Engineer: The target is a BLUF domain-containing protein from Cytophagales, possibly just one domain of it: MLSQLVYVSLRTSSCTEEEIQKILASCKRNNHDDDITGVLLYSKTHFVQYLEGAYKKIIALYDKIKEDQRHKNVVMITSGKLDSRIFPSWQMGARNFDGNDFDFKTQLAPNEREEFRSILSGNKHDANKTVDLMRKFFK

The starting nanobody, numbered sequentially along the chain, is: QVQLVESGGGLVQSGDSLRLSCTASGRSISGFLMGWYRQAPGKRRELVADITPGGSTDYADSVKGRFTISRDNTKDTVYLQMNSLKPEDTAVYYCNAFSFEEGGDYWGKGTQVTVSS

Analyst: Every structure and binding outcome here is a computed prediction, and none comes from a laboratory measurement.

Engineer: The first candidate changes the binder's Gly103 to Pro. Would that be a gain or a loss for binding?

Analyst: A predicted gain, so it becomes the current lead. Gly103, in CDR3, only grazes the target's Ser89, Trp90, Gln91 and Gly93. Proline settles against Ser89 and Trp90, and the binder's neighbouring Gly104 gains a backbone hydrogen bond with Ser89. The binder's Thr52 also picks up a hydrogen bond to the target's Gln21. Proline restricts the backbone, so it probably holds CDR3 in a shape that suits this target loop.

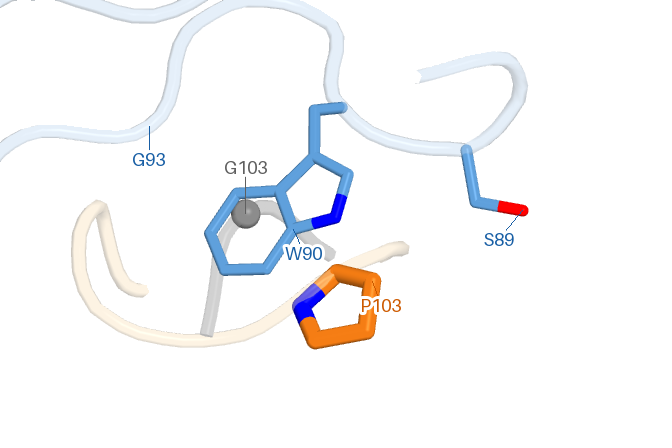
Gly103 to Pro beside the target's Ser89, Trp90 and Gly93, with the old residue in gray, the new one in orange and target residues in blue. Throughout, dashed lines are the polar contacts of just the one model drawn; the discussion ignores those that don't recur across predictions.

Engineer: I'm worried that Asp105 to Gly might wreck binding. Should I be?

Analyst: Yes, binding is predicted to worsen sharply. Asp105, in CDR3, forms a salt bridge with Lys28 on the target's helix. With glycine there, the binder can't be placed reliably on the target, so there are no new contacts to read. Losing the charge pair is a plausible cause, and a floppier loop may add to it.

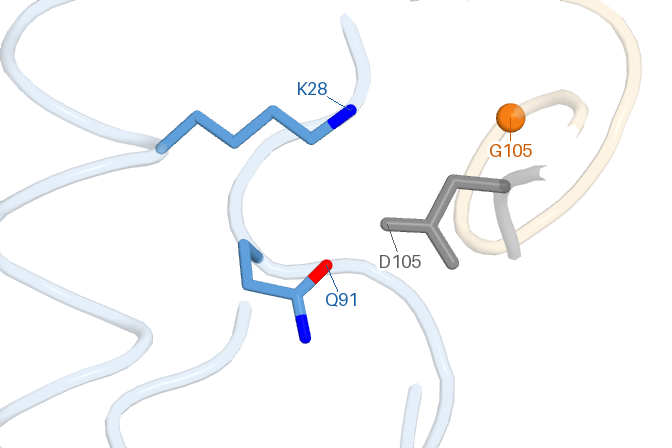
Asp105 to Gly, with the target's Lys28 and Gln91.

Engineer: Evaluate the effect of Gly54 to Thr on the binder's affinity.

Analyst: No discernible effect on predicted affinity, so the current lead stays. Gly54, in CDR2, makes a backbone hydrogen bond to the target's Gln21. Threonine gives that up and only brushes the target's Glu18 and Gln21, while the binder's Thr52 loses its hydrogen bond to Gln21. Those bonds appear to be dispensable here.

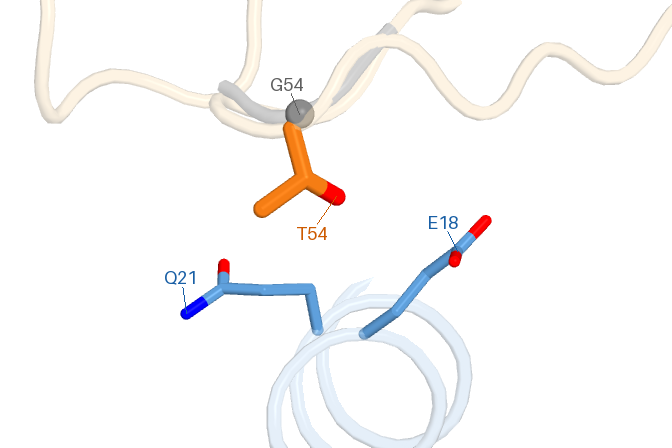
Gly54 to Thr, with the target's Glu18 and Gln21.

Engineer: How would you describe the impact of Phe100 to Leu?

Analyst: Strongly negative, most likely. Phe100, in CDR3, rests against Leu24 of the target's helix, and its backbone hydrogen-bonds to that of Ala94 in a target strand. Leucine still touches both residues, but the backbone bond is gone. I infer that the broad, flat ring fills the space between helix and strand better than a smaller, branched side chain does.

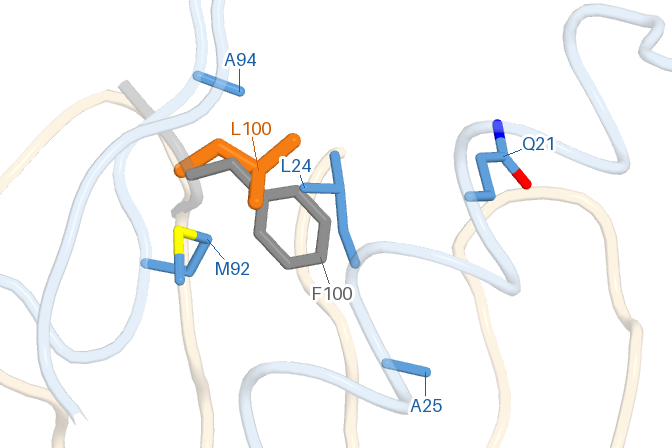
Phe100 to Leu, with the target's Gln21, Leu24, Ala25, Met92 and Ala94.

Engineer: Would swapping the binder's Glu101 to Arg be a gain or a loss?

Analyst: A gain, by the prediction, and it joins Pro103 in the current lead. This CDR3 glutamate holds the target's Arg95 through a backbone hydrogen bond. Arginine keeps that bond and adds a salt bridge with the target's Asp101, which happens to share its number. It also brings positive charge close to Arg95, but the new pairing seems to outweigh that repulsion.

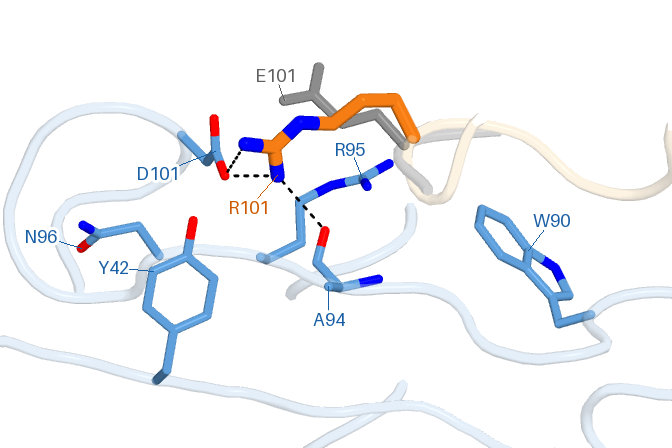
The binder's Glu101 to Arg, with target residues including Arg95 and Asp101.

Engineer: The next candidate takes Pro103 to Gly. Should I worry about that wrecking binding?

Analyst: Yes, binding is expected to weaken, so proline stays. Where proline sits snugly against the target's Ser89 and Trp90, glycine hardly reaches them, and the binder's Gly104 loses its backbone bond to Ser89. This mirrors the earlier swap and suggests that proline still helps with Arg101 in place.

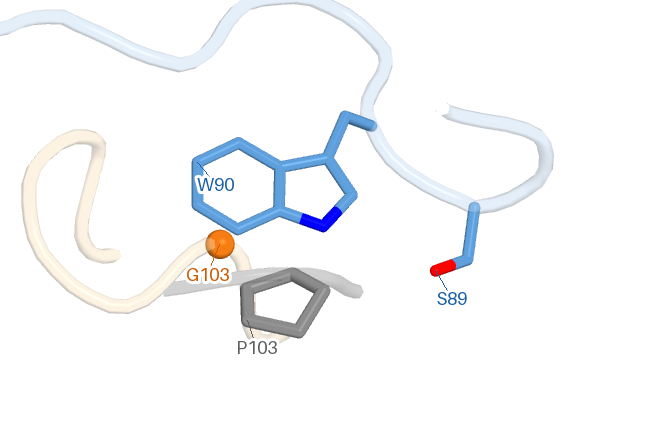
Pro103 to Gly, with the target's Ser89 and Trp90.

Engineer: What effect does Gly54 to Phe have on affinity?

Analyst: None that stands out in the prediction, and glycine is kept. The backbone hydrogen bond to the target's Gln21 gives way to a ring lying against the target's Glu17, Glu18 and Gln21. These polar residues probably offer little reward for a hydrophobic group. Together with the threonine result, this suggests a tolerant position.

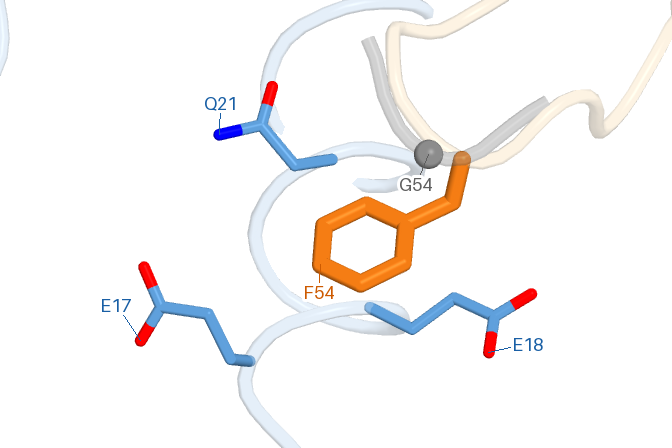
Gly54 to Phe, with the target's Glu17, Glu18 and Gln21.

Engineer: How would you describe the impact of Ser56 to Arg?

Analyst: Very negative, most likely. Ser56, in CDR2, hydrogen-bonds to the target's Glu18 and nestles against its Lys22. Arginine makes a salt bridge with Glu18 but puts like charge next to Lys22. The binder's Thr52 and Gly54 also lose their contacts with the target's Gln21, and a new hydrogen bond from the binder's Arg44 to the backbone of the target's Asp33 doesn't make up for it. The long, charged side chain may be pushing CDR2 out of position.

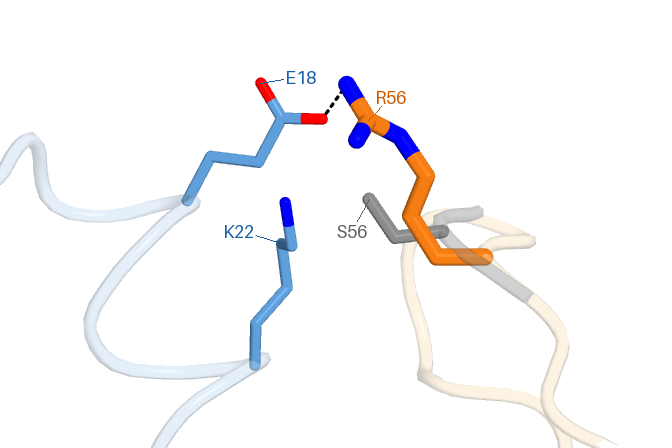
Ser56 to Arg, with the target's Glu18 and Lys22.

Engineer: Is Leu33 to Asp a gain or a loss for binding?

Analyst: A large predicted loss. Leu33, in CDR1, lies against Ala25 and Lys28 on the target's helix. Aspartate keeps only a faint contact with Ala25 and forms no salt bridge with Lys28, while the binder's Thr52 comes away from the target's Gln21. Alanine and the hydrocarbon stem of lysine make a nonpolar surface, which probably needs leucine's shape and greasiness.

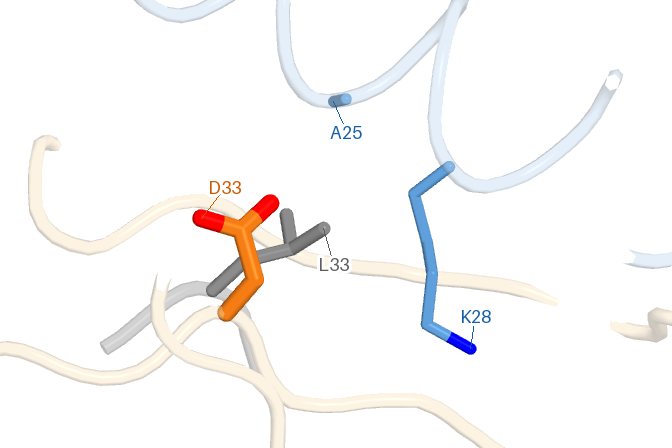
Leu33 to Asp, with the target's Ala25 and Lys28.

Engineer: I'm worried that Leu33 to Pro might wreck binding. Am I right to be?

Analyst: Yes, predicted binding falls steeply. Leucine's contacts with the target's Ala25 and Lys28 give way to a complex too uncertain to interpret. Proline is nonpolar, but it lacks leucine's reach and can't donate a backbone hydrogen bond, so it may both leave that surface uncovered and distort the binder locally.

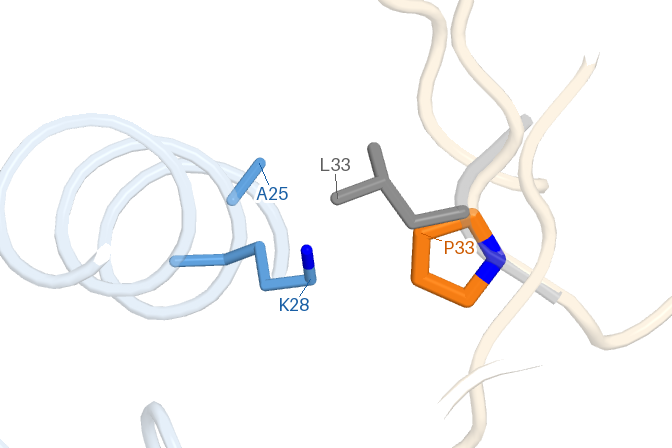
Leu33 to Pro, with the target's Ala25 and Lys28.

Engineer: Evaluate the effect of Asn96 to Asp on affinity.

Analyst: Computed affinity is about the same, so the swap isn't carried forward. In the current lead, Asn96 at the base of CDR3 hydrogen-bonds to the target's Lys28, and aspartate turns that into a salt bridge. The contacts don't explain why this brings no benefit. Perhaps the binder's Asp105 already satisfies the lysine's charge.

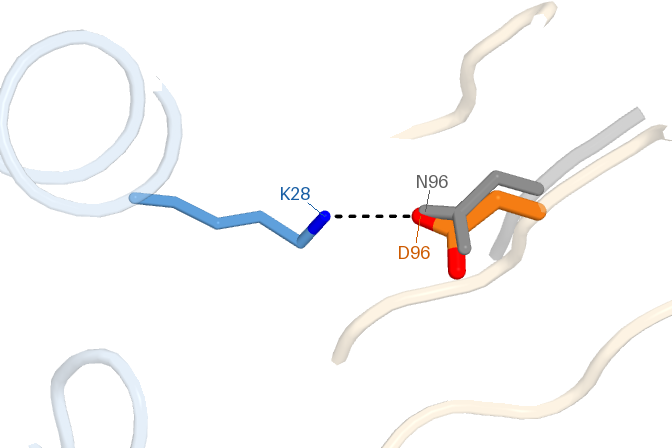
Asn96 to Asp, with the target's Lys28.

Engineer: How would you describe the impact of Leu33 to Glu?

Analyst: Heavily negative, most likely. Glutamate is long enough to lean on the target's Ala25, but it loses leucine's contact with Lys28 and doesn't pair with its charge. Aspartate, proline and glutamate all fare badly, which points to a need for a sizeable hydrophobic side chain here, even beside a lysine.

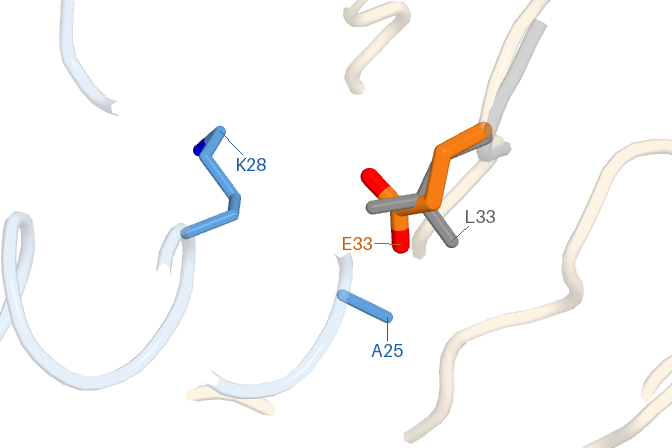
Leu33 to Glu, with the target's Ala25 and Lys28.

Engineer: Would Phe98 to Trp be a gain or a loss?

Analyst: A modelled gain, and it joins Pro103 and Arg101 in the current lead. Just before this swap, the CDR3 phenylalanine rests only on the target's Lys28. Tryptophan keeps that contact and extends to the target's Leu24, Gln91 and Met92. The larger ring system spans from the helix to the adjacent loop, probably burying more nonpolar surface.

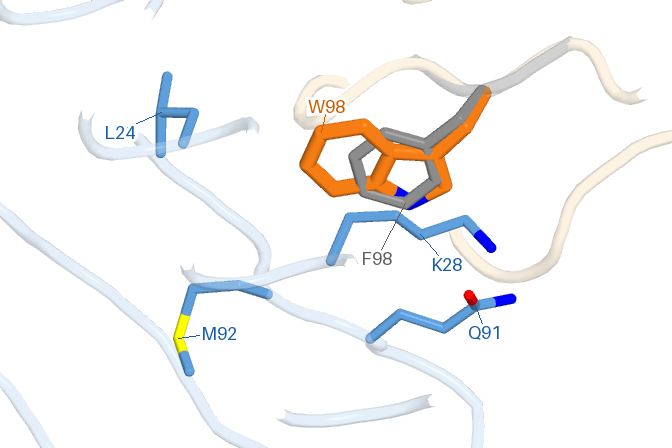
Phe98 to Trp, with the target's Leu24, Lys28, Gln91 and Met92.

Engineer: Should I be worried about Asp58 to Asn wrecking binding?

Analyst: No, it seems to leave predicted binding alone, and the current lead keeps aspartate. Asp58, in CDR2, both lies against the target's Arg29 and forms a salt bridge with it. Asparagine preserves the fit without the charge. The binder's Asp50 also pairs with Arg29, which may make this bridge redundant.

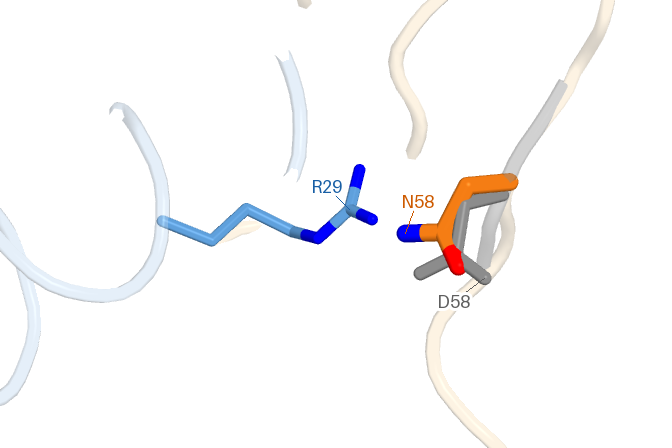
Asp58 to Asn, with the target's Arg29.

Engineer: Evaluate the effect of Phe100 to Met on affinity.

Analyst: Predicted affinity decreases, so phenylalanine stays. Methionine keeps the contacts with the target's Leu24 and Ala94, including the backbone bond to Ala94, so the contacts alone don't explain the drop. Keeping that bond may be why it suffers less than leucine did. Since both fall short, the rigid aromatic ring probably matters in itself.

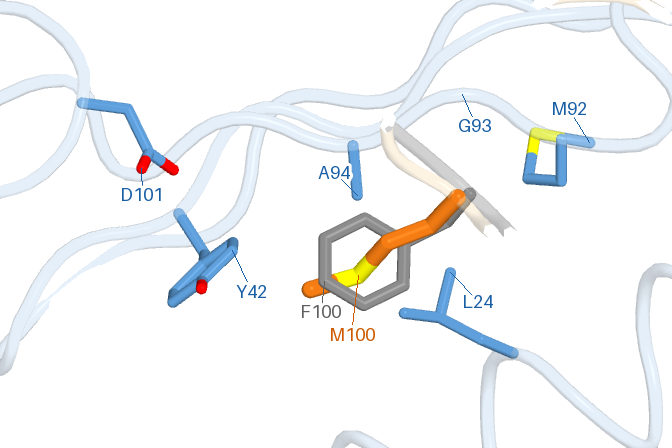
Phe100 to Met, with target residues including Leu24, Met92 and Ala94.

Engineer: Which design comes out best overall?

Analyst: The one combining Gly103 to Pro, Glu101 to Arg and Phe98 to Trp, all in CDR3. It is predicted to bind far better than the starting nanobody, and its modelled interface is confident.

Its sequence is: QVQLVESGGGLVQSGDSLRLSCTASGRSISGFLMGWYRQAPGKRRELVADITPGGSTDYADSVKGRFTISRDNTKDTVYLQMNSLKPEDTAVYYCNAWSFREPGDYWGKGTQVTVSS

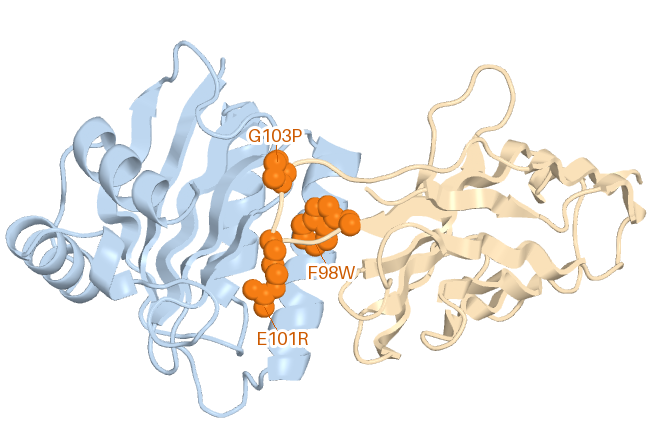
The whole final complex, with the target in pale blue, the binder in pale orange and the side chains that differ from the start as orange spheres.

Engineer: So what does this target want from a binder?

Analyst: The predictions favor hydrophobic cover for the target's helix around Leu24, Ala25 and Lys28, supplied by leucine at binder position 33, tryptophan at 98 and phenylalanine at 100. They favor aspartate at 105 to pair with the target's Lys28, and arginine at 101 to reach the target's Asp101. CDR3 also does best with its backbone bonded to the target's Ala94 and Ser89, with proline at 103 apparently supporting the latter. In CDR2, the small, polar Ser56 suits the spot beside the target's Glu18 and Lys22, while position 54 is tolerant and the charge at 58 looks optional.

They argue against acids or proline at binder position 33, leucine or methionine at 100, glycine at 103 or 105, and arginine at 56. An added salt bridge is no guarantee either: it accompanies a predicted gain at 101, no change at 96 and a large loss at 56, so each charge has to be judged with its neighbours and the room available.